The target is desulfoferrodoxin, a non-heme iron protein that reduces superoxide.

Target sequence: MTNKLDIFKCNVCGNIVEVVLSGGGELVCCNQPMELVVPKTSVESGEKHIPVLEENGDDKTVRVGSMPHPMEDEHYIQFIEVISKDQKWVKRKYLHPHEQPEMKFKCKCDKKFDAFAHCNLHGLWENKFEGENHNGQ

The binder is an antibody Fv with a heavy chain (HC) and a light chain (LC).

Starting design: VH: QVQLVQSGAEVKKPGASVKVSCKAFGYTFNNYFIHWVRQAPGQGLEWVGWISFKRGTTNYAQKFQGRVTMTRDTSISTAYMELSRLRSDDTAVYYCARTDLIVGKPLMLEYWGQGTMVTVSS VL: DIQMTQSPSSVSASVGDRVTIACRASQSIFIDLNWYQQRPGKAPQLLIYAADSLHSGVPSRFSGSGSGTDFTLTINSLQPEDFATYYCQQSEISPRTFGGGTKLEIK

Numbering is sequential along each chain; binder residues are marked HC or LC, and unmarked residues are the target's. The site includes an acidic loop (Glu72, Asp73, Glu74), a ring-rich patch (His49, His122, Trp125), and the loop residues Asn120 and Leu121. All structures, and every gain, loss or tie in binding, are computed estimates rather than measurements.

HC Trp50 rests on Asp73, HC Gly104 hydrogen-bonds backbone to backbone with Asn120, and LC Phe30 covers Ser45, Gly46 and the ring-rich patch. Does a variant with HC tryptophan 50 to tyrosine, HC glycine 104 to threonine and LC phenylalanine 30 to threonine gain or lose affinity?

Result: It loses predicted affinity. HC Tyr50 lies against Glu74 and HC Thr104 keeps the backbone bond, but LC Thr30 only grazes Ser45, and LC Gly68 loses its bond to that residue. Uncovering the patch is the likely cost.

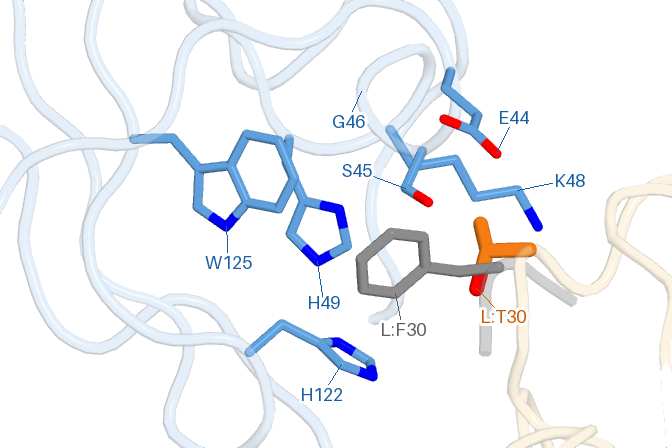
LC phenylalanine 30 to threonine near His49, His122 and Trp125, with the old side chain gray, the new orange and target residues blue. Only one of the repeated predictions is pictured each time, with dashes for its possible hydrogen bonds; the text goes by what most predictions agree on, which may be fewer bonds.

HC Phe33 contacts Asp73 and Glu74, HC Thr57 hydrogen-bonds to Asp73, and LC Ile31, beside LC Phe30, brushes His122. What verdict would you give HC phenylalanine 33 to serine, HC threonine 57 to phenylalanine, LC phenylalanine 30 to leucine and LC isoleucine 31 to valine?

Result: Very unfavourable; predicted binding drops sharply. No reliable complex emerges, so blaming the two lost aromatic contacts is only an inference.

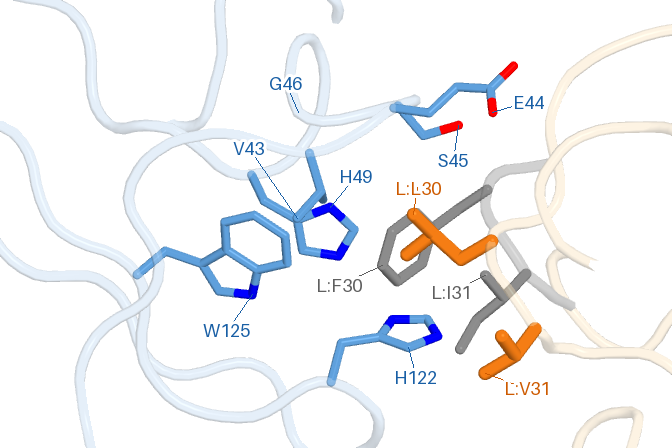
LC phenylalanine 30 to leucine and LC isoleucine 31 to valine near His49 and His122.

HC Leu101 touches Glu74, and the LC Ser28 backbone bonds to Lys48. Does changing HC leucine 101 to histidine, HC glycine 104 to tyrosine, LC serine 28 to aspartate and LC phenylalanine 30 to threonine hurt binding?

Result: Yes, it badly hurts predicted binding. The binder cannot be placed with confidence, though losing the LC Phe30 ring may again contribute.

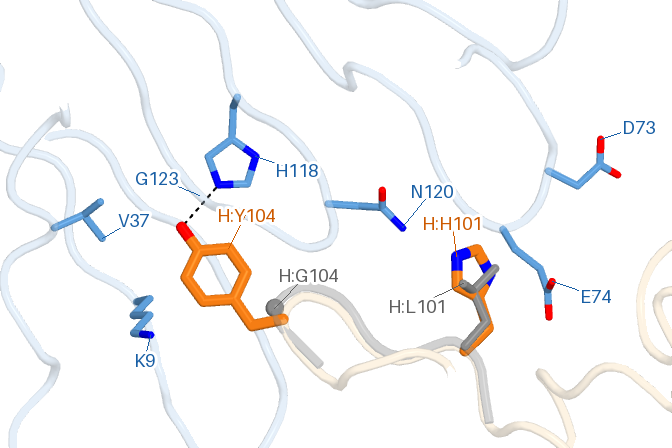
HC glycine 104 to tyrosine and HC leucine 101 to histidine, with Glu74 and Asn120.

HC Ile102 skims Asn120, HC Leu107 lies against Glu74 and Leu121, and LC Ser94 bonds to Glu72 through backbone and side chain. Is binding impaired by HC isoleucine 102 to valine, HC leucine 107 to isoleucine, LC phenylalanine 30 to tyrosine and LC serine 94 to tyrosine?

Result: Yes, modelled binding is severely impaired. Tyrosine might crowd the acidic loop, but there is no dependable structure to check.

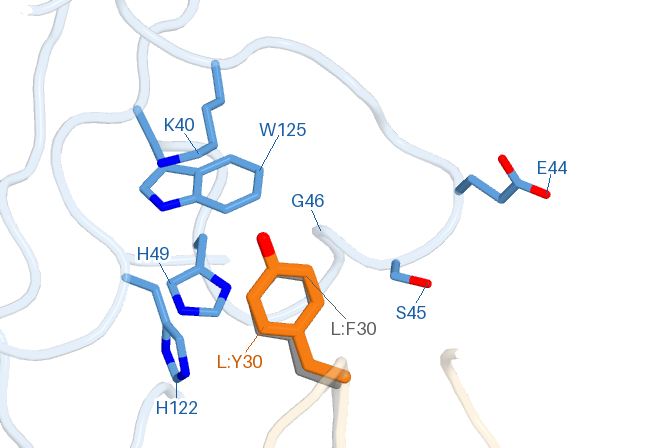
LC phenylalanine 30 to tyrosine near His49 and Trp125.

HC Lys105 lightly touches Asn120 and Leu121. Does changing HC lysine 105 to isoleucine, HC leucine 101 to lysine, LC phenylalanine 30 to isoleucine and LC serine 94 to arginine disrupt association?

Result: Yes, predicted association is heavily disrupted, and the binder's placement is uncertain. Adding positive charge near the acidic loop is apparently not enough in this combination.

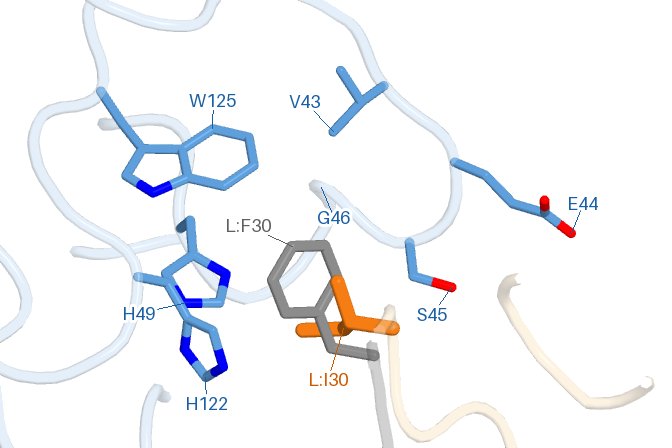
LC phenylalanine 30 to isoleucine near Ser45 and His122.

In CDR-H3, the third HC binding loop, HC Thr99 just reaches Glu74, while HC Val103 skims Gly14, Ile16, Gln78, His118 and Asn120. Does changing HC threonine 99 to arginine, HC valine 103 to asparagine and HC glycine 104 to asparagine make it bind better?

Result: Yes, predicted binding goes up, and this becomes the best design so far. HC Arg99 forms a salt bridge with Glu74. HC Asn103 bonds to Gln78 and the Gly14 backbone and rests on Ile16. HC Asn104 keeps the Asn120 bond, meets Lys9 and bonds to the Gly123 backbone. Together these polar contacts probably outweigh the lost HC Leu101 contact and LC Ser94 side-chain bond.

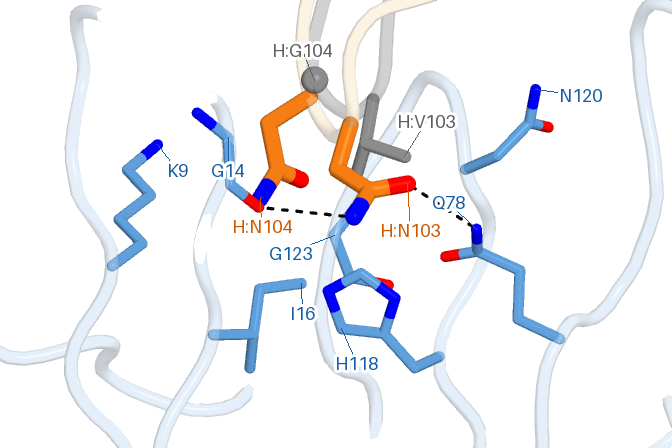
HC glycine 104 and HC valine 103, each changed to asparagine, among Lys9, Gly14, Gln78 and Asn120.

HC Phe29 and HC Leu109 make no lasting contact, LC Asp32 bonds to His122, and LC Ile93 sits on Pro70 and Glu72. Is affinity gained or lost with HC phenylalanine 29 to leucine, HC leucine 109 to tyrosine, LC aspartate 32 to serine and LC isoleucine 93 to leucine?

Result: Predicted affinity is gained, and all four replacements carry forward. Both LC positions keep their contacts, HC Leu29 grazes Val12, Cys13 and Cys30, and HC Tyr109 stays clear. HC Asn104 adds a backbone bond to Lys9 and HC Lys105 one to Asn120, while HC Thr57 releases Asp73. CDR-H3 may be better seated, but no single replacement can be credited.

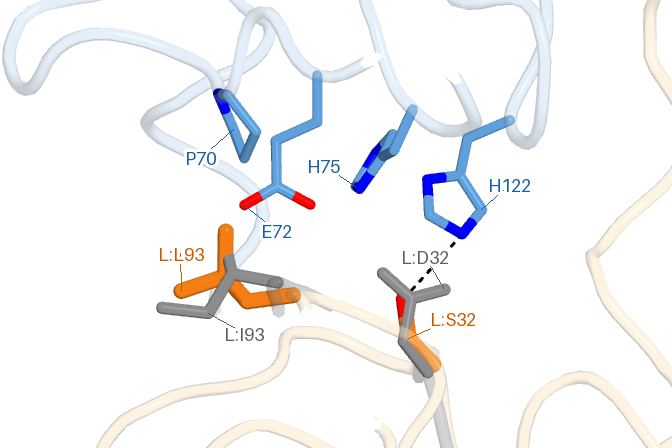
LC isoleucine 93 to leucine and LC aspartate 32 to serine, with Pro70, Glu72 and His122.

HC Asn30 now bonds to the Val12 backbone. How would you judge HC asparagine 30 to leucine, HC tryptophan 50 to phenylalanine, HC asparagine 103 to serine and HC leucine 107 to phenylalanine?

Result: Unfavourable; computed binding goes down. Both phenylalanines preserve the old contacts, but HC Leu30 loses Val12, HC Ser103 holds only Gln78, and HC Asn104 loses its bonds to Lys9 and Gly123. The thinner hydrogen-bond network is the likely cause.

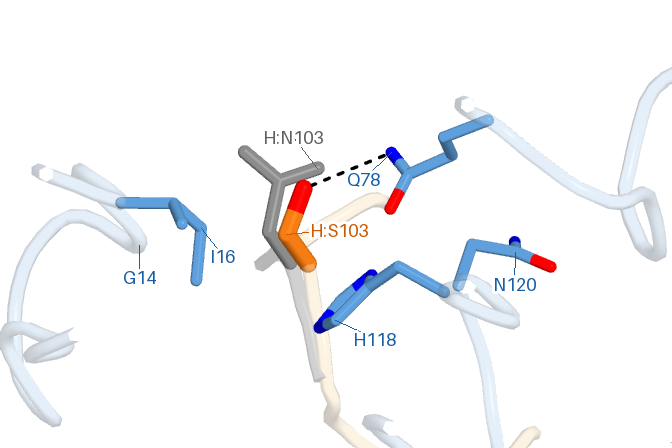
HC asparagine 103 to serine near Gly14, Ile16 and Gln78.

HC Arg99 pairs with Glu74, LC Phe30 covers its patch, and the LC Ser94 backbone holds Glu72. Does changing HC arginine 99 to glutamate, LC phenylalanine 30 to histidine and LC serine 94 to threonine hurt binding?

Result: Yes, predicted binding suffers greatly. The binder shifts, and HC Glu99 and LC His30 both disengage. New bonds, including LC Thr94 to Glu74, seem unable to offset charge repulsion and the vacated patch.

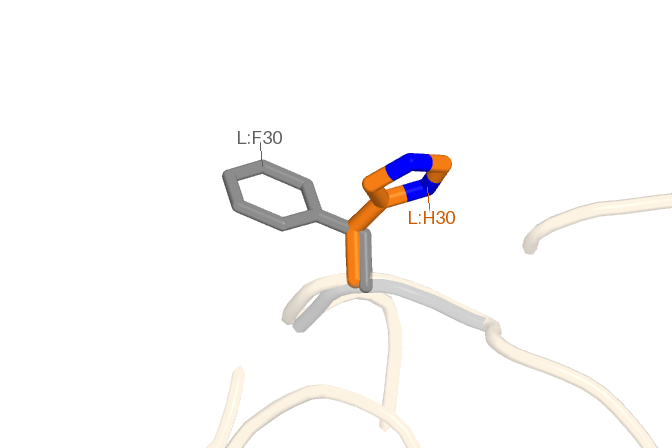
LC phenylalanine 30 to histidine, with the old binder overlaid on the new pose and no target residue close enough to draw.

HC Phe33 touches Glu74, HC Ile102 skims Cys10 through Gly14, and HC Pro106 brushes Leu121. LC Glu92 pairs with Lys48 and bonds through its backbone to His75. Is binding impaired by HC phenylalanine 33 to leucine, HC isoleucine 102 to proline, HC proline 106 to alanine and LC glutamate 92 to leucine?

Result: Yes, predicted binding is greatly impaired, with no trustworthy structure. Relocating a proline could reshape CDR-H3, and leucine cannot form the salt bridge.

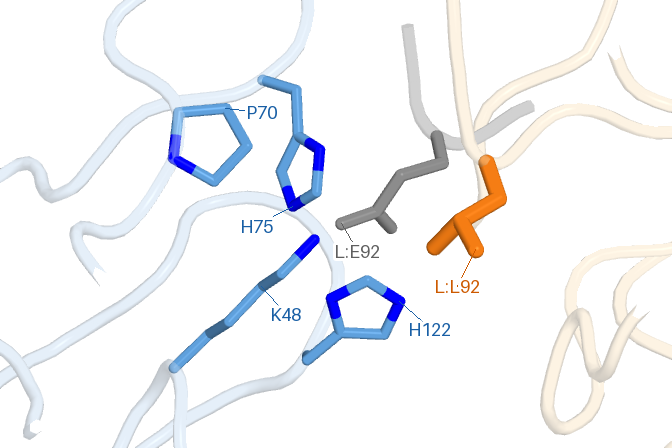
LC glutamate 92 to leucine near Lys48 and His75.

HC Asn104 engages Lys9, Asn120 and Gly123. Does HC asparagine 104 to glutamine alone disrupt association?

Result: No, modelled association is about the same, and asparagine stays. The longer amide bonds to Lys9 and His118, reaches Ile16 and keeps the Asn120 backbone link. The Gly123 bond and the HC Lys105 bond to Asn120 disappear, suggesting an even trade.

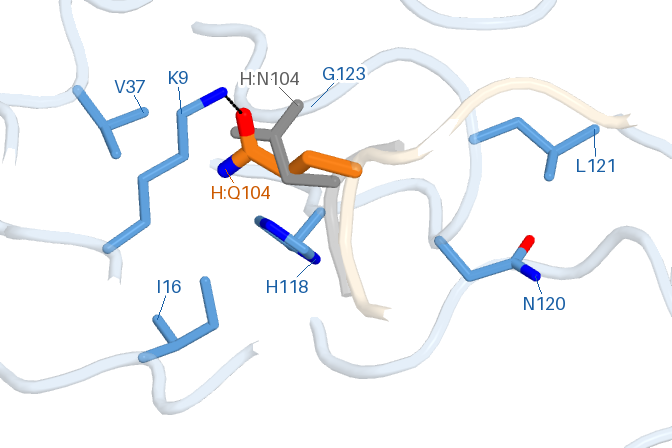
HC asparagine 104 to glutamine among Lys9, Ile16 and His118.

HC Trp50 and HC Arg99 face the acidic loop, while HC Asn104 and HC Lys105 hold the Asn120 backbone. Does changing HC tryptophan 50 to asparagine, HC arginine 99 to leucine, HC asparagine 104 to proline and HC lysine 105 to valine improve binding?

Result: No, it is predicted to bind far worse. HC Asn50 bonds to Glu74, but the salt bridge and both Asn120 bonds vanish, and HC Asn103 leaves Gly14 and Ile16. Proline, lacking a backbone NH, plausibly unseats the loop.

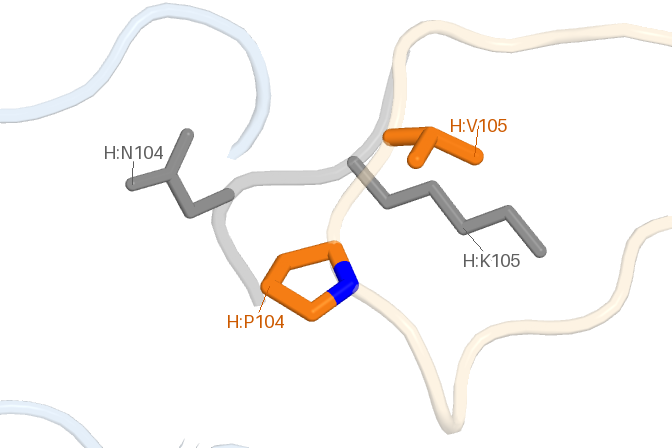
HC asparagine 104 to proline and HC lysine 105 to valine, with the old binder overlaid on the new pose and no target residue in range.

HC Leu101 no longer makes steady contact. Does HC leucine 101 to asparagine gain or lose affinity?

Result: It gains predicted affinity and becomes the best design so far. HC Asn101 makes no steady contact either, but HC Trp50 now rests on and hydrogen-bonds to Glu74. The effect appears indirect, and the contacts do not show how it arises.

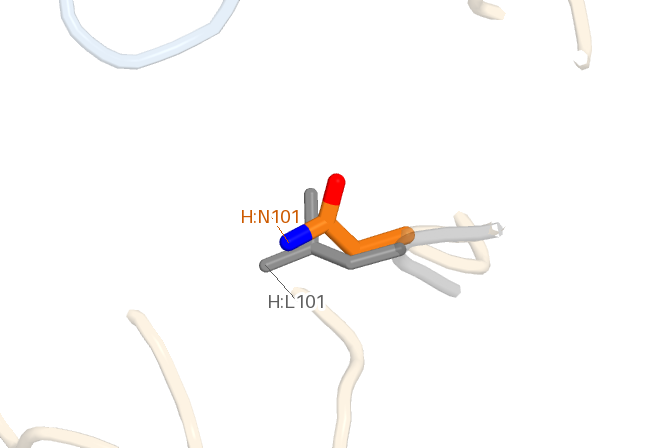
HC leucine 101 to asparagine, with no target residue near enough to draw.

HC Leu107 still lies on Glu74 and Leu121, HC Ile102 barely reaches the target, and LC Phe30 occupies its patch. What is your verdict on HC isoleucine 102 to valine, HC leucine 107 to arginine and LC phenylalanine 30 to tryptophan?

Result: Very unfavourable; computed binding falls steeply. The larger side chains may not fit, although no reliable complex is available to confirm this.

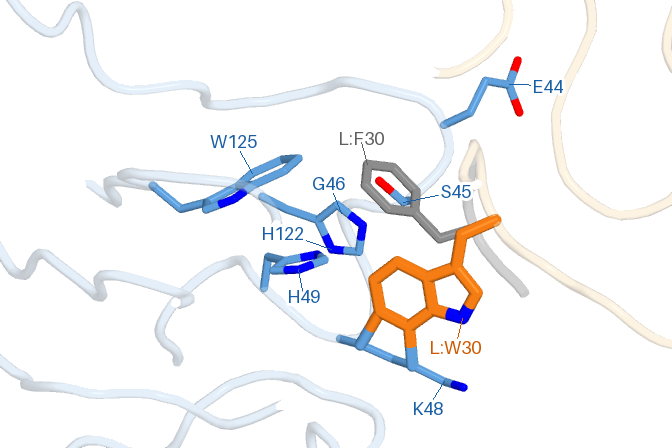
LC phenylalanine 30 to tryptophan near His49, His122 and Trp125.

HC Asn103 links Gly14, Ile16 and Gln78. Does HC asparagine 103 to glycine hurt binding?

Result: Yes, it hurts predicted binding severely. Glycine merely grazes Gly14, HC Trp50 loses Glu74, and HC Asn104 stops resting on Lys9, although LC Ser28 regains its Lys48 bond. This lone replacement suggests that the asparagine anchors the loop.

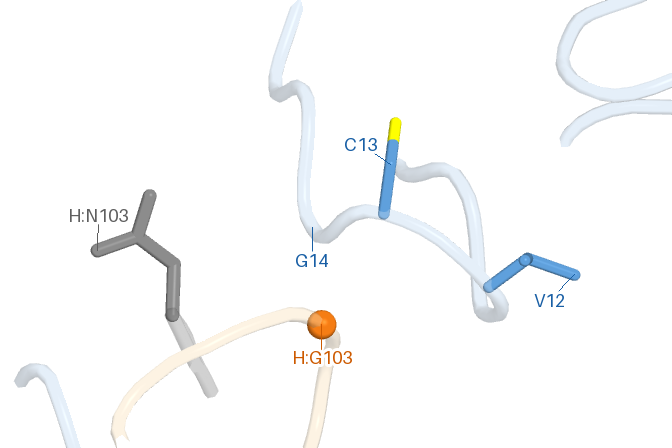
HC asparagine 103 to glycine near Val12, Cys13 and Gly14, with the old binder overlaid on the new pose.

HC Phe33, HC Arg99 and HC Leu107 all meet Glu74. Is binding impaired by HC phenylalanine 33 to lysine, HC arginine 99 to serine, HC asparagine 104 to threonine and HC leucine 107 to asparagine?

Result: Yes, modelled binding is impaired. HC Lys33 and HC Asn107 still reach Glu74, and HC Thr104 holds Lys9 and Asn120. However, HC Ser99 makes no steady contact and HC His35 loses its Glu74 bond, which probably loosens the grip on the acidic loop.

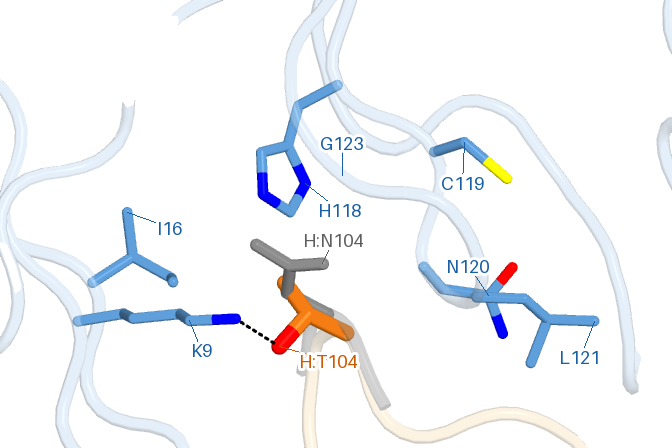
HC asparagine 104 to threonine near Lys9, Asn120 and Gly123.

HC Arg99 and LC Ser94 hold Glu74 and Glu72, respectively. Does changing HC arginine 99 to tryptophan, HC isoleucine 102 to phenylalanine, HC asparagine 104 to threonine and LC serine 94 to lysine disrupt association?

Result: Yes, predicted association is strongly disrupted. HC Trp99 and LC Lys94 only lean on those glutamates, HC Phe102 remains peripheral, and HC Thr104 lacks the Lys9 and Gly123 bonds. Bulk seems a poor substitute for polar pairing here.

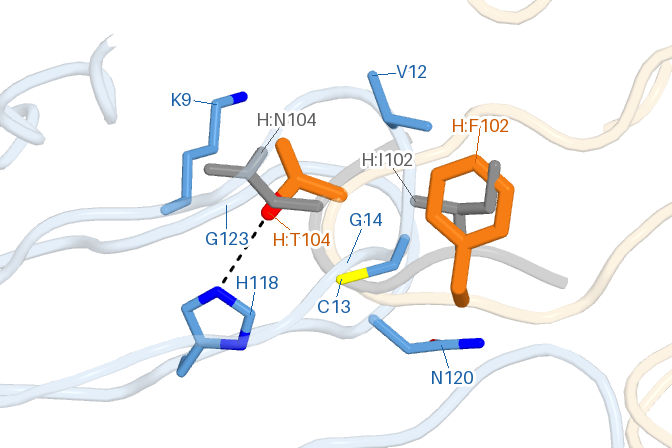
HC asparagine 104 to threonine and HC isoleucine 102 to phenylalanine, with Lys9, Gly14 and Asn120.

The best design overall carries the replacements HC Leu29, HC Arg99, HC Asn101, HC Asn103, HC Asn104, HC Tyr109, LC Ser32 and LC Leu93, and is predicted to bind far better than the start.

Final design: VH: QVQLVQSGAEVKKPGASVKVSCKAFGYTLNNYFIHWVRQAPGQGLEWVGWISFKRGTTNYAQKFQGRVTMTRDTSISTAYMELSRLRSDDTAVYYCARRDNINNKPLMYEYWGQGTMVTVSS VL: DIQMTQSPSSVSASVGDRVTIACRASQSIFISLNWYQQRPGKAPQLLIYAADSLHSGVPSRFSGSGSGTDFTLTINSLQPEDFATYYCQQSELSPRTFGGGTKLEIK

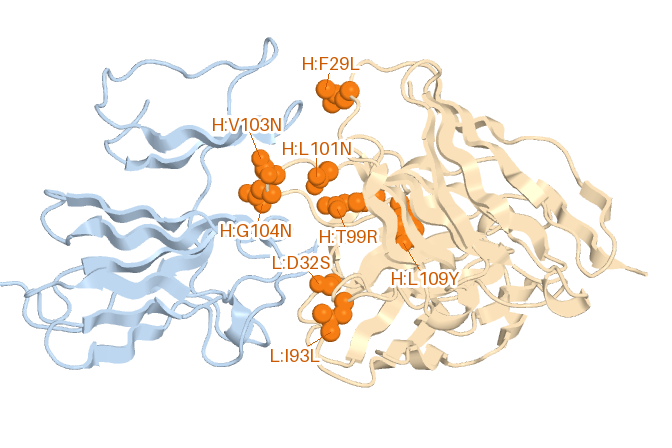
The final complex, with the target pale blue, the binder pale orange and the changed side chains as orange spheres.

The predictions favour surrounding Glu74 with positive charge from HC Arg99 and LC Arg96, hydrogen bonds from HC His35 and HC Trp50, and nonpolar support from HC Phe33 and HC Leu107. In CDR-H3 they favour amides: asparagine at HC 103 for Gly14 and Gln78, asparagine or glutamine at HC 104 with its backbone paired to Asn120, and asparagine over leucine at HC 101, just outside the interface.

They also favour keeping LC Phe30 on the ring-rich patch, since every variant replacing it fares worse, though always alongside other replacements. The clearest thing to avoid is removing the HC 103 side chain. The combined variants also caution against losing the positive charge at HC 99, adding prolines to CDR-H3 and enlarging LC Ser94.